User: The target is a rhodanese domain-containing protein from Helicobacter.

Target sequence: MTDHSLDHAITLDSFNPSDYCIIDIRDHHSYQEGHLKGAIHLDDLQAIKDFALQRPDQKVLLQCWHGNTAGRYADLLHGMGLENIYFLKANIEDFKAHGLEMLGG

Starting minibinder sequence: MDELREALEAVLADEELSLEERIEELKRIARRAVQILANAKWENPEERRRERFYIDLYFEAKDALEEAEAAQ

This is the structural model for those sequences.
């Protein structure tokens, strides 16, 4: 467990995709081969920051392969003062088993 | 050599620091990286390389911090 005061870790058991603007932060090729339905691709810290700043009343959720990089980016953005950032603490391999729809190919 | 990179390398190399001192210094380094990233404009390729430099430094500091906190 990270000790970085990030209370916005979302597990698959509690994850409702309709509650979030979902950002897939993996590289573009990985996104194109398969991603969560509704997720947009942004892999640039500044772009993610700007996206979230424009949507202060919405929850912005970062998602990656395993949740580690997404968590670090979320922690960094929280350190900058953005409180509407969340991350999905989950392996992408488990998404379909939890009923999540994947697009791409 | 960047001063924050030097500080990170020093704390990682210093076997005489107590666990508490190591944790405090790693937190300081991480917080400073966040300040730098928050307060600069990253508009051209050279600036984007500097942004990547501080992002990577932040991640390294956080990794080390997690290891230190797990070891107490």
């Amino acid at each position: 467990m990270t000790d970085h005061s990030l209370d916005h870790a979302i597990t698959l058991d509690s994850f409702n995709p309709s509650d979030y603007c979902i950002i897939d932060i993996r590289d573009h090729h990985s996104y194109q081969e398969g991603h969560l339905k509704g997720a947009i691709h942004l892999d640039d810290l500044q772009a993610i920051k700007d996206f979230a700043l424009q949507r202060p009343d919405q929850k912005v959720l970062l998602q990656c392969w395993h949740g580690n990089t997404a968590g670090r980016y979320a922690d960094l953005l929280h350190g900058m003062g953005l409180e509407n950032i969340y991350f999905l603490k989950a392996n992408i391999e488990d998404f379909k088993a939890h009923g999540l729809e994947m697009l791409g190919g | 050599m960047d001063e924050l990179r030097e500080a990170l390398e020093a704390v990682l190399a210093d076997e005489e620091l107590s666990l508490e001192e190591r944790i405090e210094e790693l937190k300081r380094i991480a917080r400073r990286a966040v300040q730098i990233l928050a307060n600069a404009k990253w508009e051209n390729p050279e600036e984007r390389r500097r942004e990547r430099f501080y992002i990577d430094l932040y991640f390294e500091a956080k990794d080390a911090l997690e290891e230190a906190e797990a070891a107490q």

All structures and binding effects here are computed, and it would take experiments to confirm them.

With the starting binder as the reference, the first candidate is Y58I. Y58, on binder helix 3, hydrogen-bonds to target D75 and rests against target L76. Classify the variant as affinity-enhancing, affinity-reducing or neutral.

Model: Strongly affinity-reducing, by prediction. I58 still touches target L76 and binder L37 picks up target M80, but the hydrogen bond is gone. The position probably needs tyrosine's reach and hydroxyl as well as its nonpolar surface.

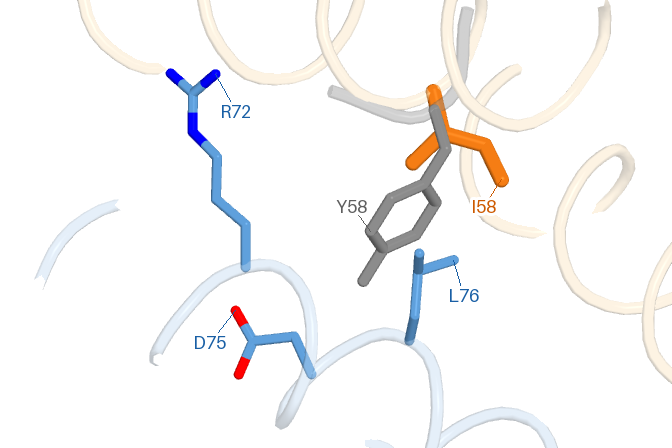
Y58I with target R72, D75 and L76, showing the old side chain in gray, the new one in orange and target residues in blue. Here and below, any dashes link polar atoms that lie close in one sampled model; the text goes by what most predictions agree on, which may be fewer bonds.

User: Binder I55, also on helix 3, sits against target L45. How would I55M change the interaction?

Model: It likely wouldn't change it, according to the predictions, so I55 stays. M55 reaches target L45, Y73 and L76, and binder F59 adds contact with target L76. The cost of ordering a flexible methionine may offset the extra packing.

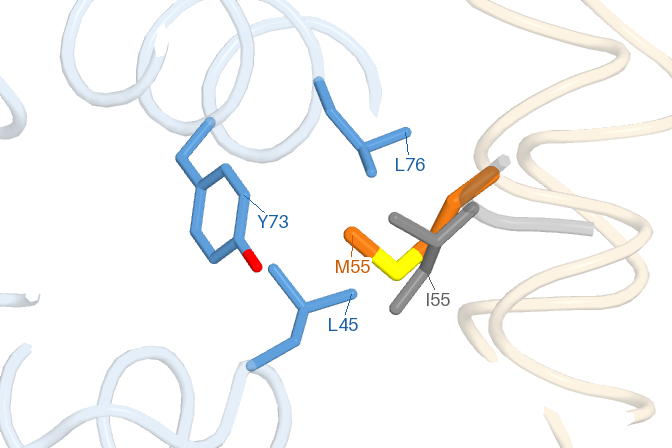
I55M with target L45, Y73 and L76.

User: Y58R/E66R replaces the tyrosine at target D75 and L76, along with a helix 3 glutamate that forms a salt bridge with target R72. Can it be regarded as beneficial?

Model: No, it is predicted to be highly detrimental. The binder can no longer be placed reliably on the target. Losing the ring could hurt, as could adding positive charge near target R72, but this candidate cannot separate those effects.

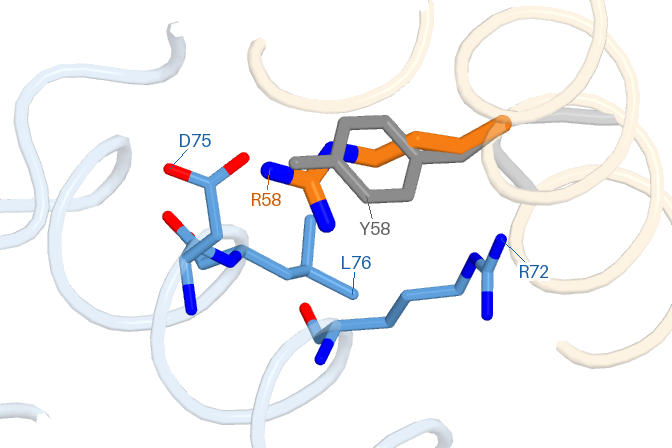
Y58R with target R72, D75 and L76, the variant overlaid on the reference's pose.

User: Binder D63, on helix 3, also pairs with target R72. If Y58L/D63L replaced both it and that tyrosine, would the complex be more or less stable?

Model: Far less stable, as modelled, and no trustworthy binding arrangement emerges. Leucines can supply neither the hydrogen bond to target D75 nor the salt bridge to target R72, and either loss may contribute.

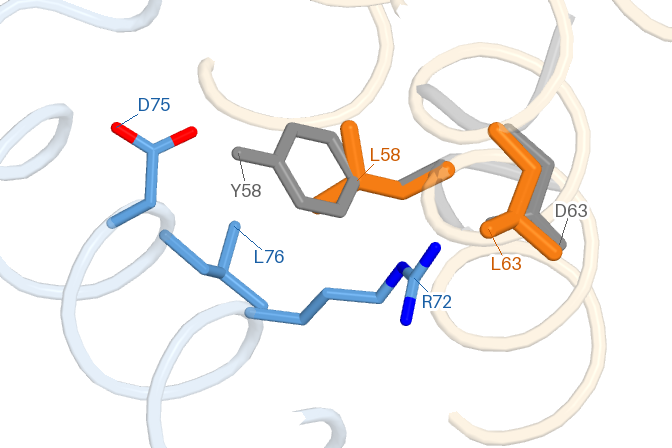
Y58L/D63L overlaid on the reference's pose, with target R72, D75 and L76.

User: A33, on binder helix 2, has no consistent contact with the target. Could A33T give a tighter hold?

Model: Yes, a tighter hold is predicted, and this candidate becomes the reference. T33 makes no consistent contact either, so its contacts don't explain the gain.

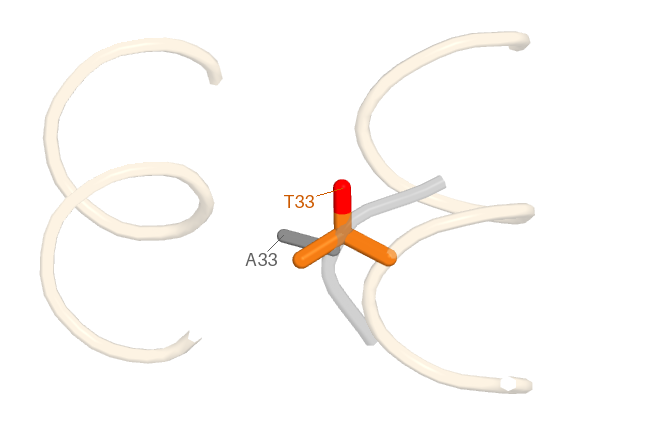
A33T, with no target residue near enough to draw.

User: R48, on binder helix 3, forms a salt bridge with D44 in a target loop. Is R48N affinity-enhancing, affinity-reducing or neutral?

Model: It is computed to be sharply affinity-reducing. N48 has no lasting contact with the target. Asparagine is uncharged and probably too short to reach target D44.

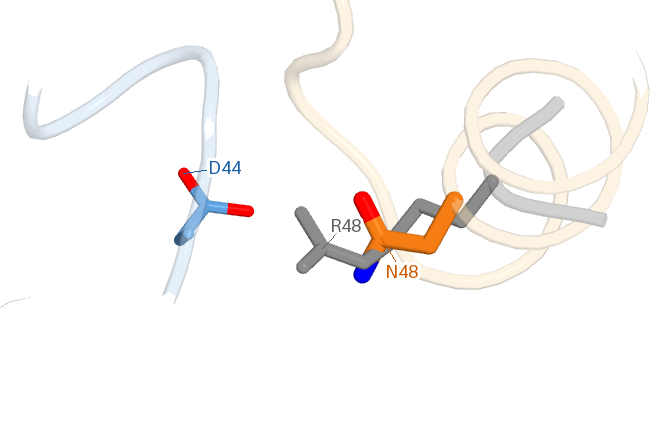
R48N with target D44.

User: Binder R31, on helix 2, has no regular partner on the target. What would R31N do to the interaction?

Model: It is expected to leave it about the same, and R31 is kept. N31 finds no partner either, which suggests that this position contributes little to the interface.

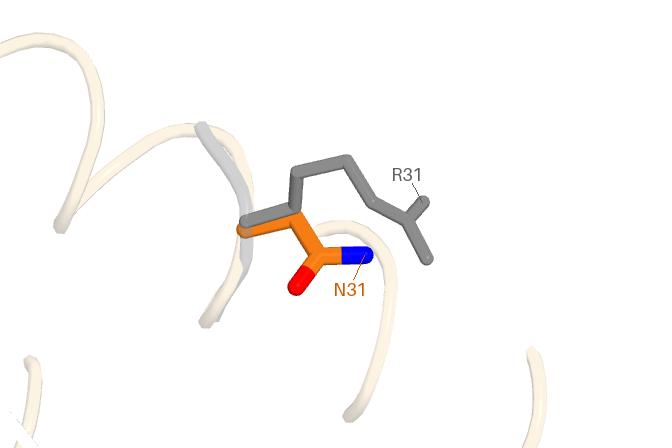
R31N, with no target residue within drawing distance.

User: D63E lengthens the binder acid that pairs with target R72. Does that count as beneficial for engaging the target?

Model: No, the predicted effect is detrimental. E63 keeps the charge but loses the salt bridge. The extra methylene probably carries the carboxylate out of position, so charge alone seems insufficient here.

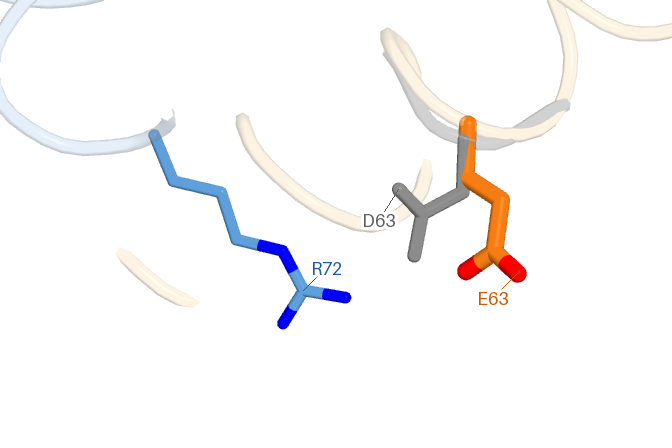
D63E with target R72.

User: On binder helix 3, R48 pairs with target D44, while E51 puts a like charge near that same acid. Would R48K/E51H make the complex more or less stable?

Model: Much less stable, the predictions say. The binder shifts, K48 fails to hold target D44, and H51 lies against target Q46 and hydrogen-bonds to it. Binder L37 and E66 gain contacts with target M80 and R72, respectively, but the hydrogen bonds from binder Y58 to target D75 and from the binder's A38 backbone to target K49 disappear. The rearrangement seems to cost more than it returns, though neither change can be blamed alone.

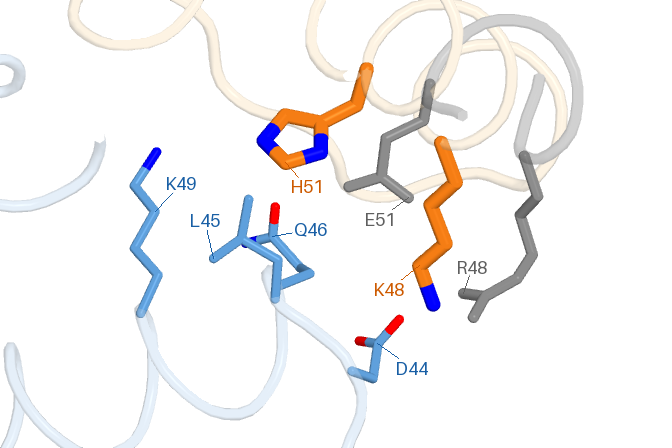
R48K/E51H with target D44, L45, Q46 and K49.

User: D63Y puts an aromatic ring in place of the binder aspartate that bridges to target R72. Could it tighten the hold?

Model: No, the modelled hold is far looser. Y63 only grazes target R72, and a salt bridge from binder E66 to that arginine does not compensate. Together with D63E, this suggests that the position suits a short acid.

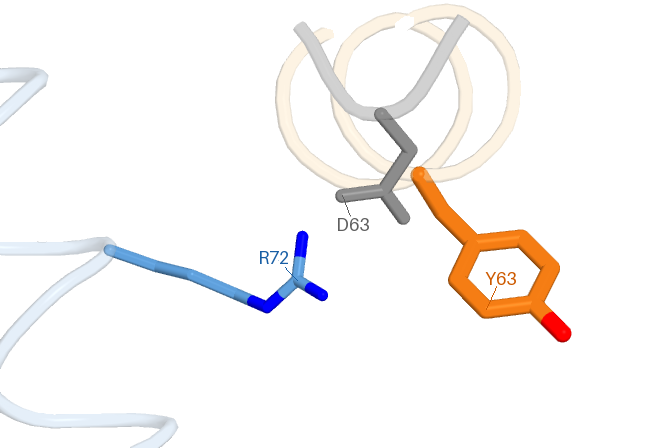
D63Y with target R72.

User: L37, on binder helix 2, leans on target L76. How would you classify L37T for affinity?

Model: As strongly affinity-reducing in the predictions, which leave the binder's placement uncertain. Threonine is shorter and more polar, so it probably cannot reproduce the hydrophobic contact between the two leucines.

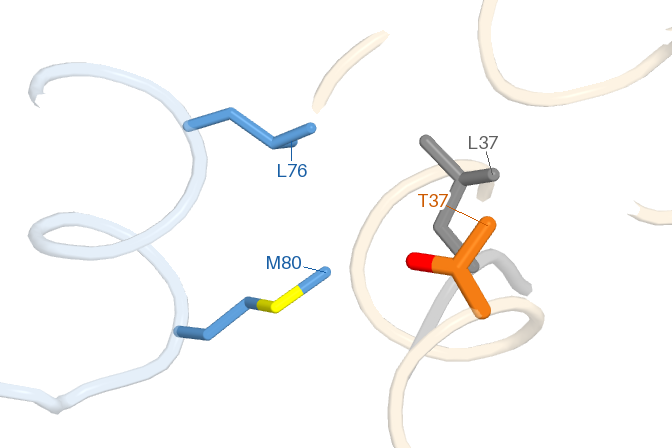
L37T with target L76 and M80.

User: How would L37P, replacing that same binder leucine beside target L76, alter the interaction?

Model: It is predicted to weaken it. P37 loses touch with the target and the binder repositions. Binder V34 trades target M80 for L76, binder R48 leaves target D44 for packing and a backbone hydrogen bond with target Q46, and binder E51 moves away from that aspartate. Lost leucine packing is a likely cause, and proline may also distort the helix. The contacts don't explain why it costs less than threonine.

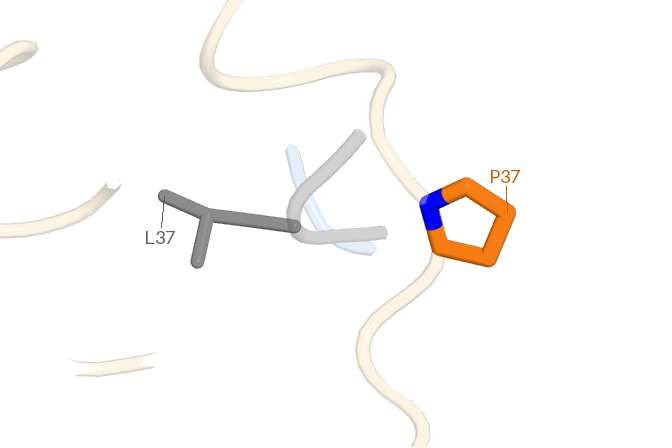
L37P, with the old binder overlaid on the new pose and no target residue near enough to draw.

User: E69, near the end of binder helix 3, makes no persistent target contact. Can E69R be considered beneficial?

Model: Yes, it is computed to be beneficial, and it joins A33T in the reference. R69 has no persistent contact either, so direct contacts offer no explanation. The charge reversal might improve longer-range electrostatics with acidic target residues.

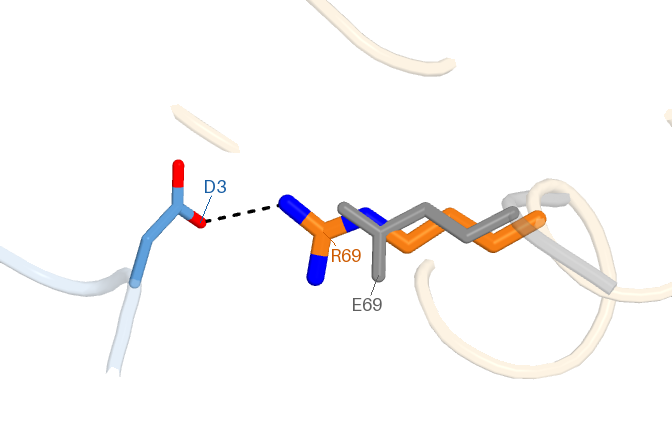
E69R with target D3.

User: Binder D14 lies in a loop without a steady target partner, and binder R48 pairs with target D44. With D14S/R48K, would the complex be more or less stable?

Model: More stable, by prediction, and both changes enter the reference. S14 stays off the interface, while K48 preserves the salt bridge to target D44. Lysine lacks that bridge in R48K/E51H, so its behavior seems to depend on its surroundings. Neither change is tested alone, and the contacts don't reveal the source of the gain.

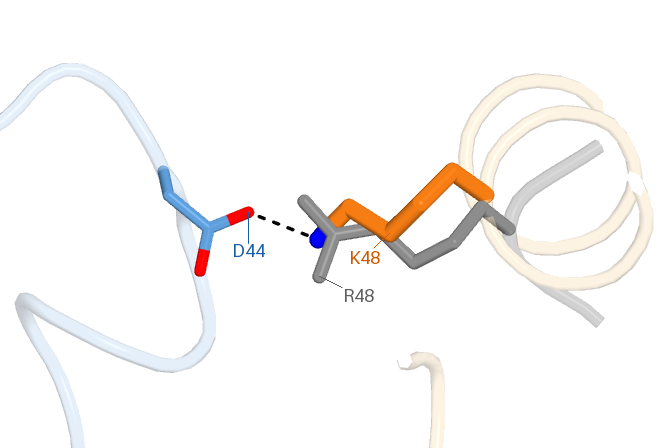
R48K with target D44.

User: In this reference, R52 on binder helix 3 hydrogen-bonds to target Y73. Could R52I give a firmer hold?

Model: No, a looser hold is expected. I52 makes no sustained target contact, probably because it has neither arginine's reach nor a side-chain group that can bond to the tyrosine.

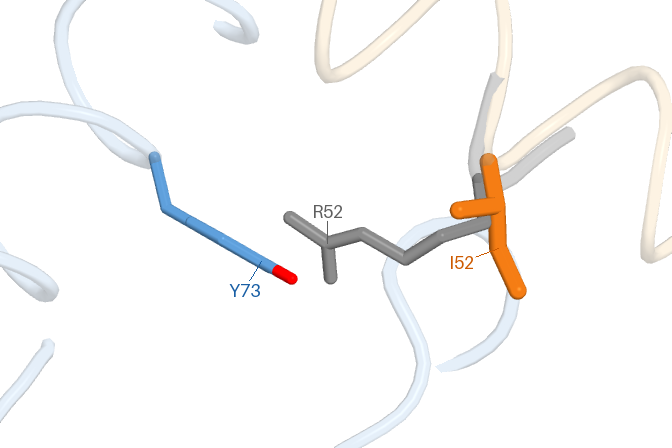
R52I with target Y73.

User: Binder E51 still lies near target D44, and in this reference it hydrogen-bonds to target Q46. Classify E51R as affinity-enhancing, affinity-reducing or neutral.

Model: Heavily affinity-reducing, as computed. R51 merely brushes target D44, L45 and Q46. Binder K48 loses its salt bridge, and both binder W42 and the backbone of binder L37 lose contact with target Q46. Although a positive charge looks attractive beside an aspartate, arginine may repel binder K48 and unsettle the nearby contacts.

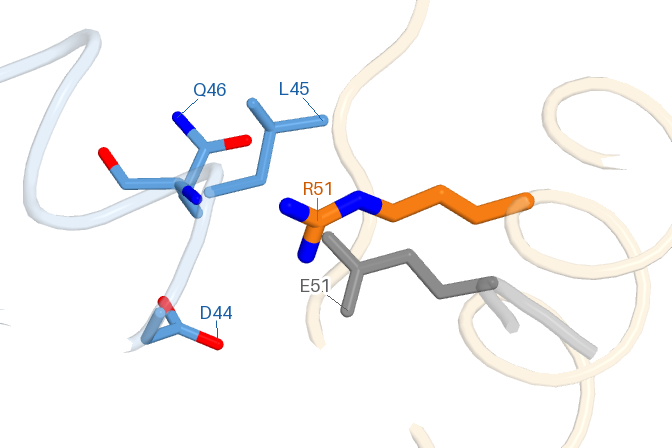
E51R with target D44, L45 and Q46.

User: F59, on binder helix 3, nestles against target R72, Y73 and L76, while binder D63 pairs with that arginine. How would F59E/D63E affect the interaction?

Model: It is predicted to weaken it greatly, leaving no dependable model of the complex. D63E is already unfavorable alone in an earlier reference. Putting a charge where the phenyl ring covers a largely nonpolar patch plausibly adds to the damage, though F59E is not tested separately.

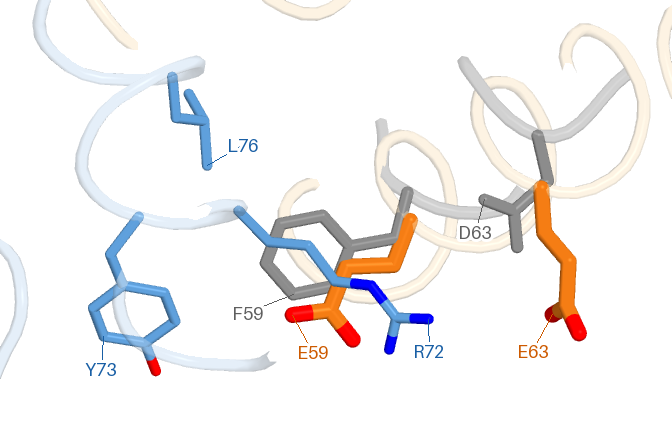
F59E/D63E with target R72, Y73 and L76.

User: K62, on binder helix 3, forms a salt bridge with target D75. Is K62N beneficial for engaging the target?

Model: No, it is modelled as detrimental, so the reference stands. N62 hydrogen-bonds to target D75, but a neutral amide is probably a weaker partner than lysine. The hydrogen bonds to target Q46 from binder E51 and the binder's L37 backbone are also lost.

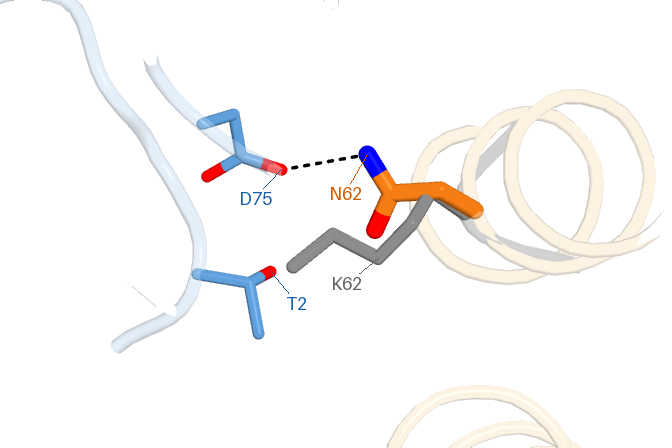
K62N with target T2 and D75.

User: Which design ranks best overall, and what does this target want from a binder?

Model: The best is D14S/A33T/R48K/E69R, which ranks far above the start and has a confidently predicted interface.

Its sequence is: MDELREALEAVLASEELSLEERIEELKRIARRTVQILANAKWENPEEKRRERFYIDLYFEAKDALEEARAAQ

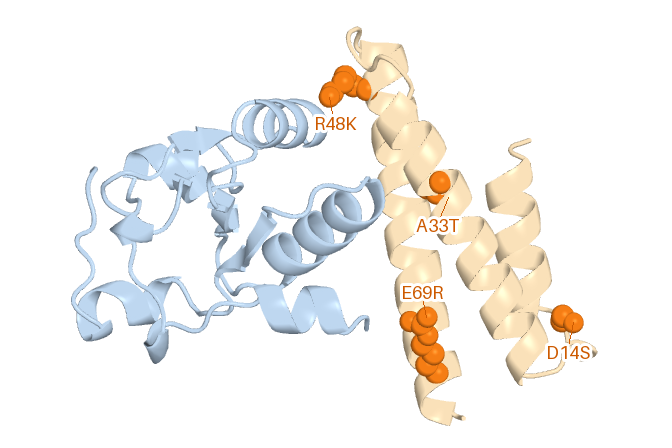
The whole final complex, with the target in pale blue, the binder in pale orange and side chains that differ from the start as orange spheres.

The predictions favor a hydrophobic center built from binder helices 2 and 3. Binder L37, I55, Y58 and F59 gather around target L76, while binder V34 and A38 cover target M80. Leucine is preferred at 37 and tyrosine at 58, where it also bonds to target D75. Position 55 accepts methionine about as well as isoleucine, and the case for a ring at 59 rests on its contacts and a paired change.

Around that center, they favor polar side chains of suitable charge and length: a long basic residue at 48 for target D44, arginine at 52 for target Y73, lysine at 62 for target D75 and aspartate at 63 for target R72. Glutamate at 51 bonds to target Q46 and appears worth keeping despite the like charge nearby. Binder T33, R69 and the S14/K48 pair are also favored, for reasons the contacts leave open.

The predictions argue against threonine or proline at 37, a larger side chain at 63, arginine at 51, and replacing the tyrosine at 58 with an aliphatic residue. They also disfavor trading the basic residues at 48, 52 and 62 for shorter, neutral ones.